User: The target is an alpha/beta fold hydrolase from Alphaproteobacteria: MVLPGFLATDRSTLGLQKALAGAGYRVTGWGLGINRGVSARTLDDIVAQVERFGGGRPTILVGWSLGGIYAREVAKKRPDLVAKVITMGSPFSGHPRANNVWRLYELIARHPVDAPPIEAELAQKPPVPTIALWSRKDGIVAPAAARGQDGERDRAIELECSHMAFAVSSKAWPHVVAAVRDG

The starting minibinder is: SSEEEEKQARLEKAKAKLRKELKAKADEFDRVGKELGLEETPIFKILDEFKQIFVYDMTKMLDDDDIDVEDDVDSAAAMLESFFEVLIEILRQ

Computed backbone of the complex, before any changes:
């Protein structure tokens, strides 16, 4: 399942979904429209979508930006549903304000960026294989926040792309497919 | 080849259309803010800052050839639409 970034929809990840399908995977978007921020209701809705899509088998979650935060939290809440988590430019590590959009986020999501309406330690590693894709060229999320530290994920893989390019650029997709395959 | 040249021409045309749409959406945001008398409000200043960040990041992606195929343009256009839909929605609240 591919989870979109903040203020994005499944349409922004259709190219990546096609690339994963071309590699032989059964693929879906999150199916919940515009990603407007963290909420307990949205987290529960994602869990329901993952459970329906998996049909009794664990699912690989690929999350872009805020979608990667959700992918990690779903895997913590329901590790039985999740085979692997792959994050792409997702600010799970360090200070919640280690990005240039946290004020817009607080305005739209209507909660402090450091006090989401879910019980979460964002940096805590999910109990499943977890890979972080990050880029020093990320102009929105501090690279260290998306890379994470040992104990927060199993692997970190550096790409050379902008924040948006993780989702929309065919140059990034082979690296995503490789992480899904062999992680 | 002629086929490869035609593909590249379609890609460049699609990218030029995306640049134009990006500018049109940014101008619409500015116009709505002015029409509502919101330009000096803290809310507008926050939204305008992120409009500028989004415009910069998308323009850089276009300039740096991070968009190599027409499908990349479609994905970027979808992101543009959802981003400005939310920003303008907030302005009108």

Advisor: All structures and binding outcomes here are computed predictions, not laboratory measurements.

User: The first trial is D64N, in binder helix 2, where Asp64 grazes target Lys171. What happens?

Advisor: Predicted affinity holds steady. Asn64 is equally marginal, so this charge seems to matter little. The start remains the reference, the best design so far.

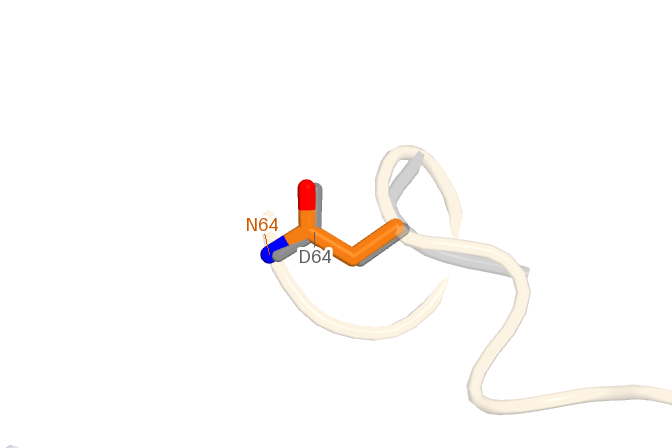
D64N, with the old side chain gray and the new orange; target residues, blue elsewhere, are too distant to appear. These views use one predicted model apiece and draw its polar contacts as dashes; a bond that most other predictions lack is treated as absent in the text.

User: What about D57F? Asp57, also in helix 2, rests against target Met164.

Advisor: The change is computed to be neutral. Phe57 adds target Gly139 and Ile140, but binder Ile46 and Ile53 lose contacts, possibly offsetting that gain.

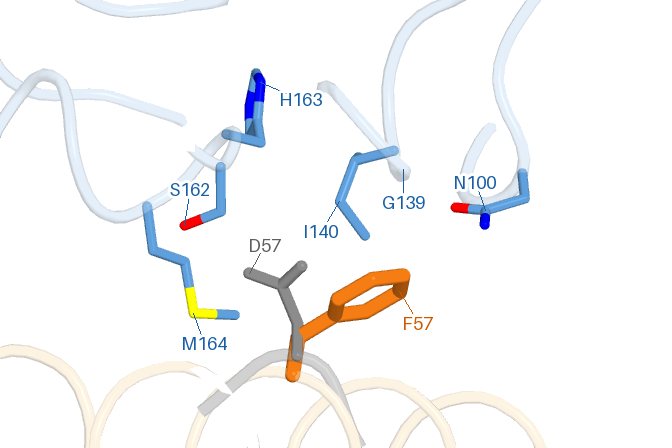
D57F beside target Gly139, Ile140 and Met164.

User: I46G removes a helix 2 side chain touching target Arg103 and Leu107. What follows?

Advisor: Predicted affinity stays level. Gly46 hardly reaches the target, but binder Ile43 and Leu47 meet target Leu107 and Ile108, perhaps compensating.

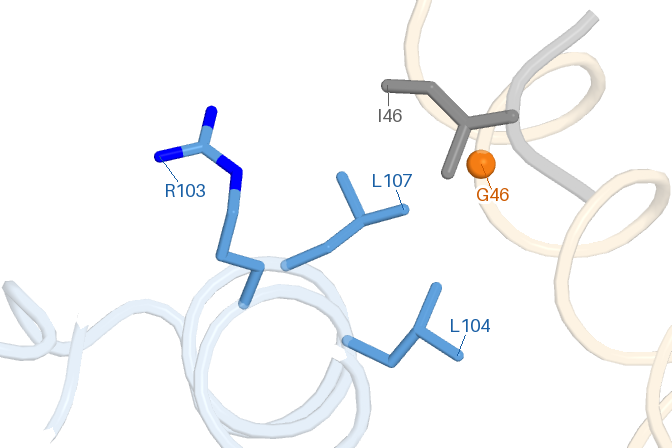
I46G near target Arg103, Leu104 and Leu107.

User: And M79R with F83H, in helix 3? Met79 contacts target Ser12, Trp64 and Met164, while Phe83 meets target Leu7.

Advisor: Together they are computed to be neutral. Arg79 keeps those partners and hydrogen-bonds to the target backbone at Phe6 and Leu7, while His83 nearly loses contact. The effects may cancel.

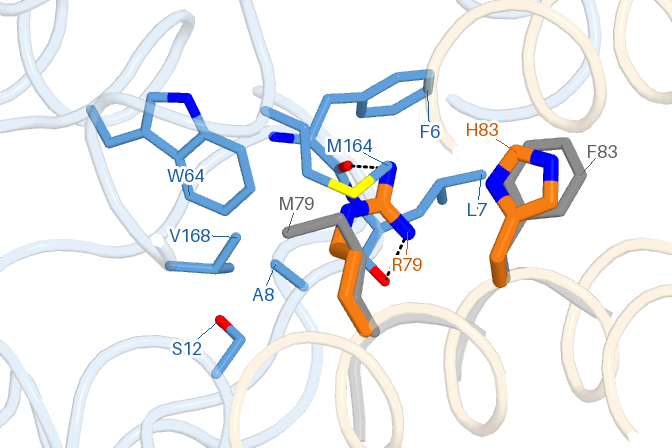
M79R and F83H with target Phe6, Leu7, Ser12, Trp64 and Met164.

User: Suppose M79T comes with I53L, where helix 2 touches target Asn100 and Ile140?

Advisor: Predicted affinity is about the same. Leu53 only brushes the target, and Thr79 loses target Trp64 but hydrogen-bonds to Ser12, which may make up for reduced packing.

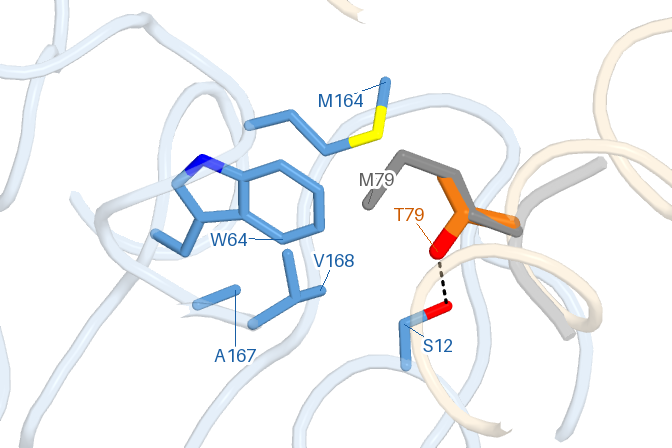
M79T among target Ser12, Trp64 and Met164.

User: How does A76L fare? Ala76, in helix 3, just reaches target Val168.

Advisor: It leaves predicted affinity unchanged. Leu76 settles against Val168, while binder Leu87 loses target Leu104, apparently an even trade.

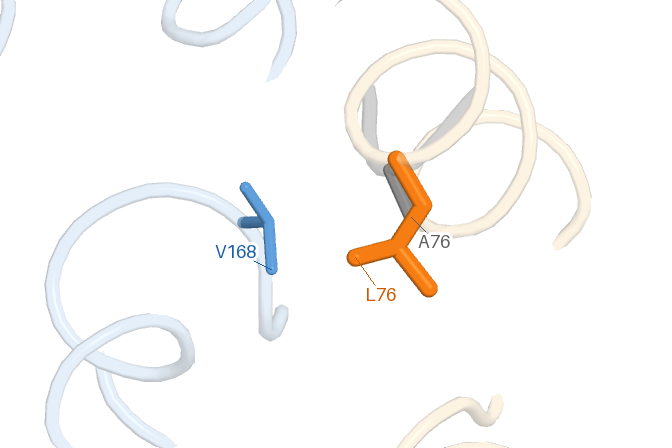
A76L next to target Val168.

User: Next are F50K and D72Y. Phe50, in helix 2, covers target Asn100, Val101, Arg103 and Leu104. Asp72, in helix 3, lies along target Val168 to Ser170, hydrogen-bonding to Ser170.

Advisor: Predicted affinity falls. Lys50 retains target Leu104 and bonds to the Asn100 backbone, while Tyr72 keeps only Val168. Losing the Ser170 bonds is a plausible cause, though neither change is isolated.

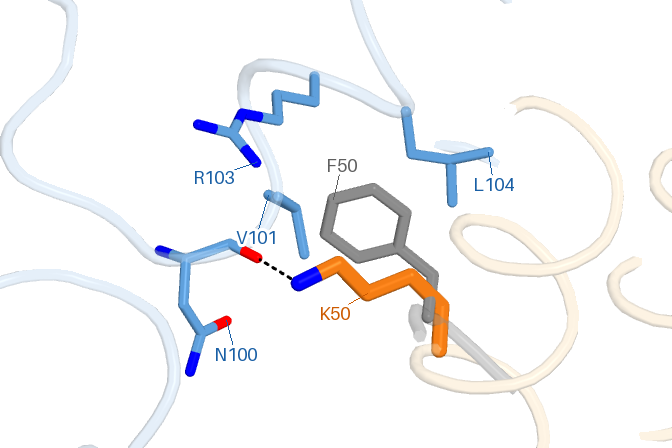
F50K with target Asn100, Val101, Arg103 and Leu104.

User: What if D72Y instead accompanies A78W, where helix 3 touches target Arg11?

Advisor: This pair is computed to be unfavorable. Trp78 still meets Arg11, but Tyr72 makes little contact, and the binder loop before helix 3 loses its bonds to target Ser169 and Lys171. Bulk at 72 may dislodge that loop.

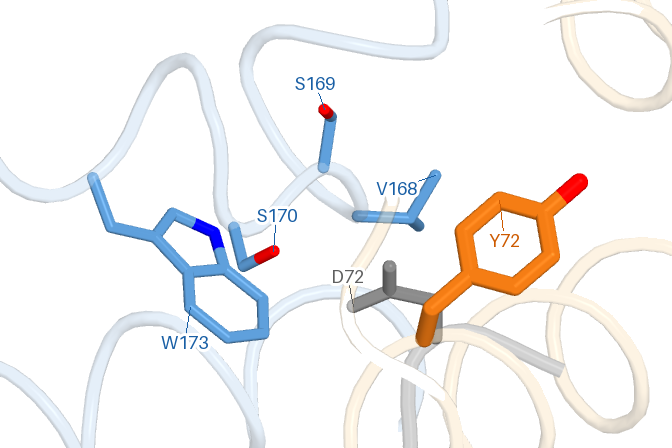
D72Y near target Val168, Ser170 and Trp173.

User: And S75M with Q93D? Ser75, in helix 3, touches target Ser12 and Val168; the binder's terminal Gln93 skims target Arg110.

Advisor: Predicted affinity falls. Met75 trades target Ser12 for Leu14, and binder Asp71 loses its salt bridge to target Lys18. Asp93 stays peripheral, so crowding at 75 seems the likelier cause.

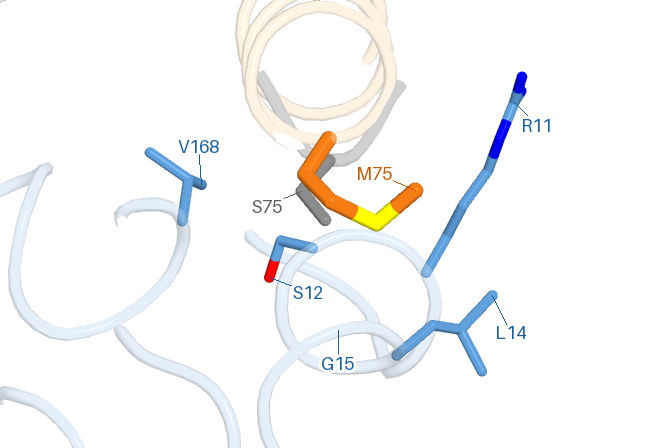
S75M among target Ser12, Leu14 and Val168.

User: Does D57T alter anything, at the contact with target Met164?

Advisor: Predicted affinity hardly moves. Thr57 also leans on Met164, suggesting that this contact needs no negative charge.

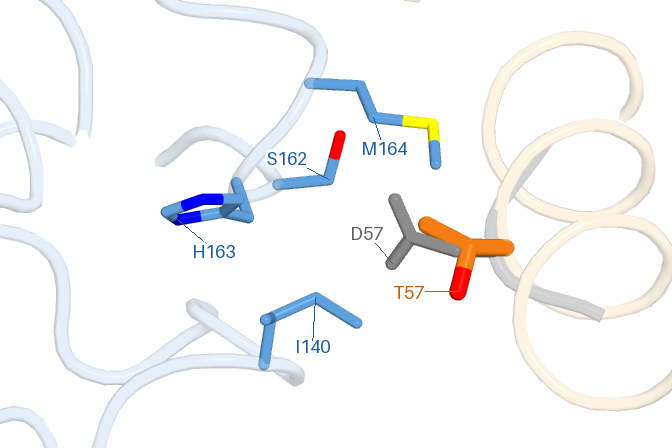
D57T beside target Ile140 and Met164.

User: Consider F50M, V69F, D72L and A76I together. Phe50 covers the target's Asn100 patch, loop residue Val69 grazes target Ser170, Asp72 bonds to that serine, and Ala76 brushes target Val168.

Advisor: Predicted affinity falls sharply. Met50 keeps most partners and Ile76 meets Val168, but Phe69 finds no stable contact and Leu72 shifts to target Trp173. The binder loop again loses its bonds, casting suspicion on position 72 without singling it out.

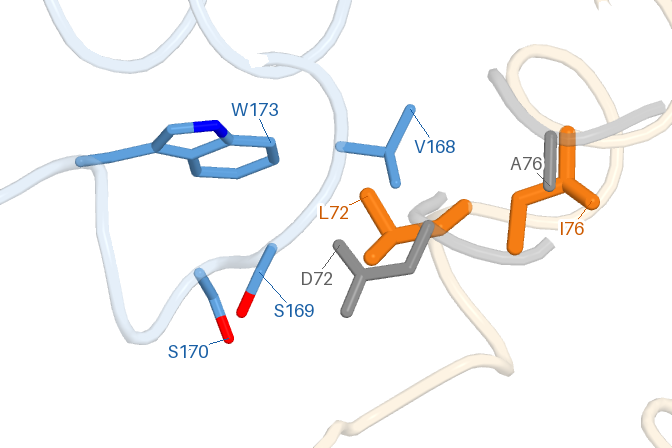
D72L and A76I with target Val168, Ser170 and Trp173.

User: What about D66E with D72S? Loop residue Asp66 bonds through its backbone to target Ser169, beside Asp72's partner, target Ser170.

Advisor: Predicted affinity rises sharply, and this becomes the reference. Glu66 keeps its backbone bond, hydrogen-bonds to target Ser162 and touches Ala165. Ser72 bonds to the target's Val168 backbone, while binder Asp68 exchanges its salt bridge with target Lys171 for hydrogen bonds to Ser170. Longer reach at 66 and a small polar group at 72 may together seat the loop better.

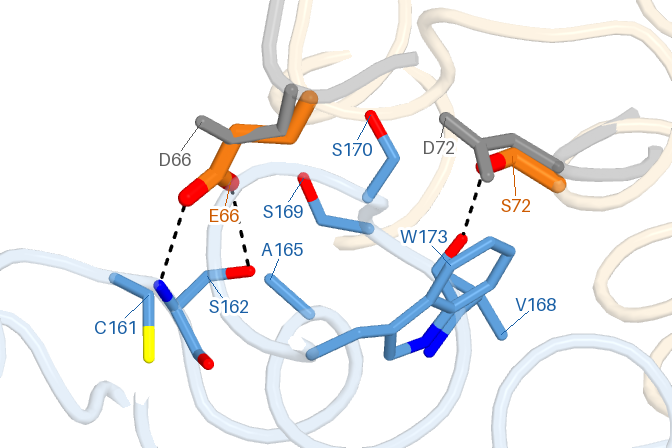
D66E and D72S with target Ser162, Ala165, Val168 and Ser170.

User: On that reference, what do T59N and E85K do? Thr59, in helix 2, has no lasting target contact; Glu85, in helix 3, skims target Ile34.

Advisor: They are computed to be neutral. Neither gains a partner, probably because both lie outside the core interface.

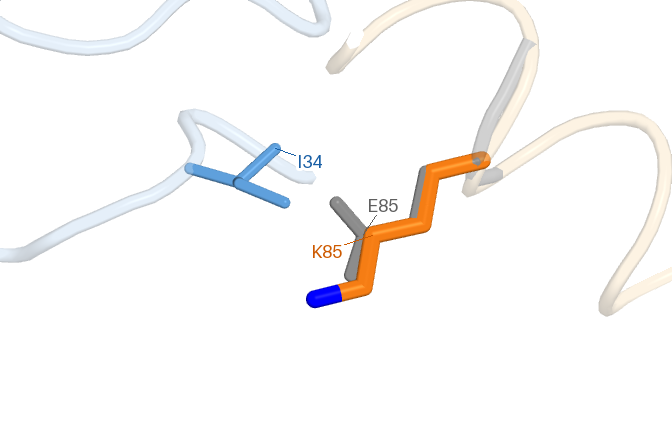
E85K near target Ile34.

User: And E66I with S72F, replacing residues bonded to target Ser162, Ser169 and Val168?

Advisor: That is computed to be strongly unfavorable. Both new residues make only glancing contact, and binder Asp65 and Asp68 lose bonds too. These hydrophobic side chains cannot hydrogen-bond, which likely unravels the polar network.

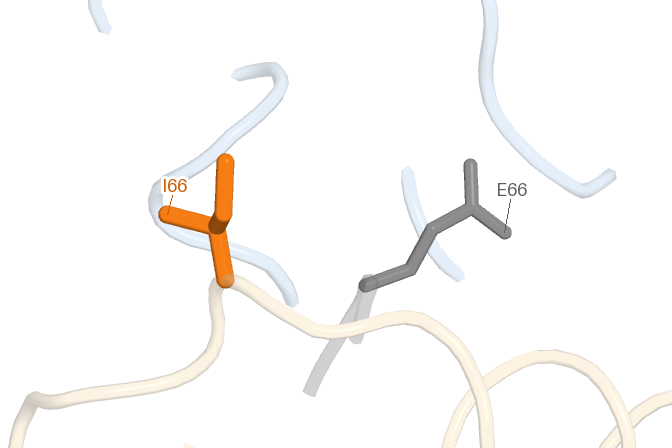
E66I, with the old binder overlaid on the new pose and no target residue near enough to draw.

User: How about D57Q, where Asp57 still rests on target Met164?

Advisor: Predicted affinity rises, and the reference takes on Gln57, which also reaches target Gly139 and Ile140. Phenylalanine reached them without benefit, so a flexible, polar amide may suit this target loop better than a ring.

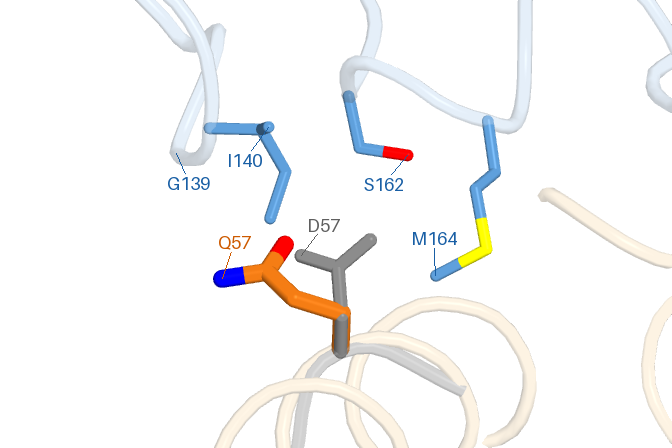
D57Q beside target Gly139, Ile140 and Met164.

User: Now I43M and F50G in helix 2, with S75G and I90K in helix 3. The old residues touch, respectively, target Leu107, the Asn100 patch, Ser12 with Val168, and Ile108.

Advisor: The set is computed to be favorable and becomes the reference. Met43 keeps Leu107, both glycines make scant contact, and binder Ile53 gains target Val101 and Ile140. Lys90 lies against target Leu107 and Ile108, despite the like charge of nearby Arg110. Removing bulk may let the helices settle, but no single change can be credited.

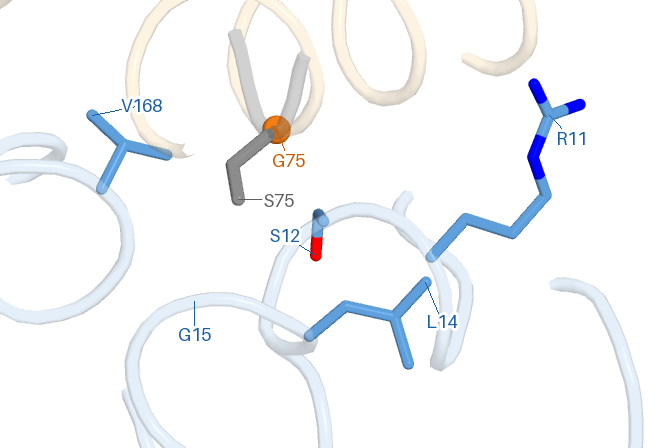
S75G near target Arg11, Ser12 and Val168.

User: What of D68H with F83W? Asp68 bonds to target Ser170, and Phe83 now touches target Leu7 and Leu104.

Advisor: Predicted affinity is similar, so the reference stands. His68 switches to target Lys171, and Trp83 adds a bond to the target's Phe6 backbone. Losses elsewhere, including binder Asp65's bond to Lys171, may balance the gains.

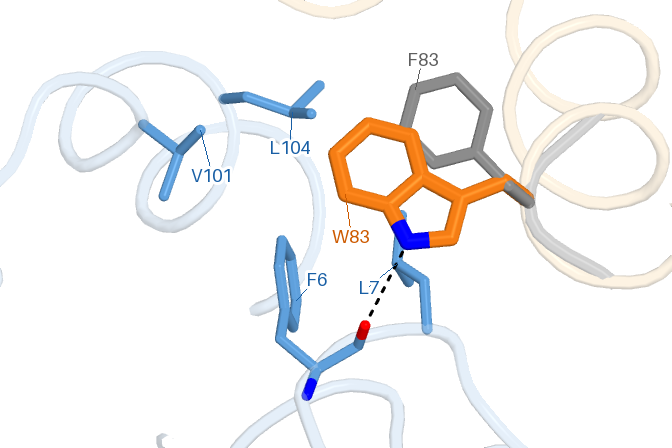
F83W with target Phe6, Leu7 and Leu104.

User: And G75A? Gly75 only brushes target Arg11, Ser12 and Val168.

Advisor: It is computed to be neutral and is not kept. Ala75 fits against Ser12 and Val168, suggesting room for a methyl group but no need for one.

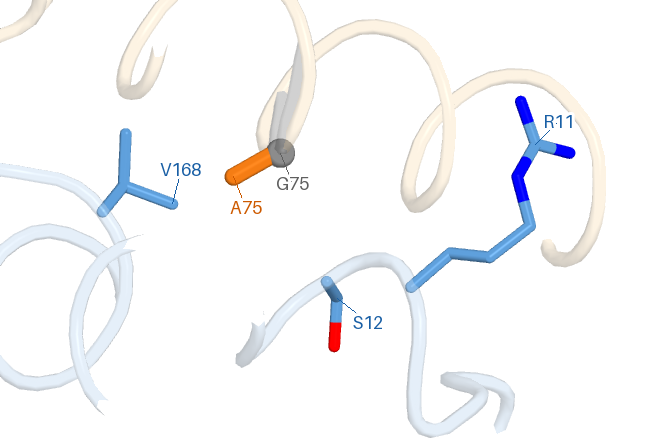
G75A among target Arg11, Ser12 and Val168.

User: Which design ranks highest overall?

Advisor: The one carrying I43M, F50G, D57Q, D66E, D72S, S75G and I90K, with predicted affinity far above the start: SSEEEEKQARLEKAKAKLRKELKAKADEFDRVGKELGLEETPMFKILDEGKQIFVYQMTKMLDDDEIDVEDSVDGAAAMLESFFEVLIEKLRQ

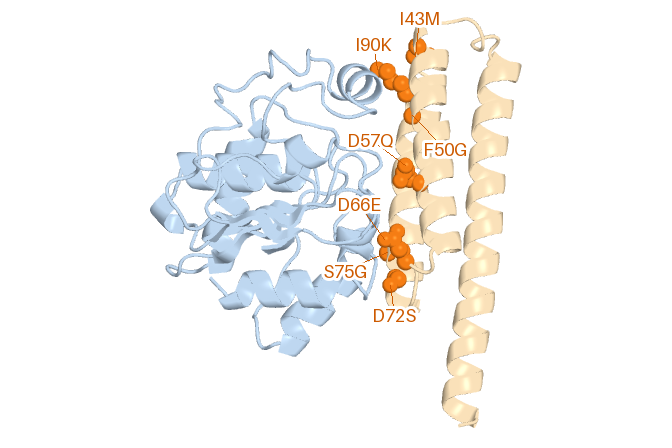
The final complex, with the target pale blue, the binder pale orange and side chains differing from the start as orange spheres.

User: What does this target want from a binder?

Advisor: The predictions chiefly favor hydrogen bonds to the target stretch from Ser162 to Lys171. Binder Glu66 paired with a small, polar Ser72 supplies them, supported by Asp65 and Asp68. They also favor glutamine at 57, which bonds to the target's Gly139 backbone in the final model, and glycine or alanine at 75.

Hydrophobic packing surrounds these: binder Phe54, Met61 and Met79 on target Met164, binder Phe83 and Val86 on target Leu7, and binder Met43 on target Leu107. Binder Glu49, Asp71, Glu81 and Glu89 form salt bridges, though none is tested directly. Large side chains at 46 and 50 appear dispensable.

Avoid bulky or hydrophobic residues at 72 and, more tentatively, a long side chain at 75. Predicted affinity falls in every such trial, although other changes always accompany them.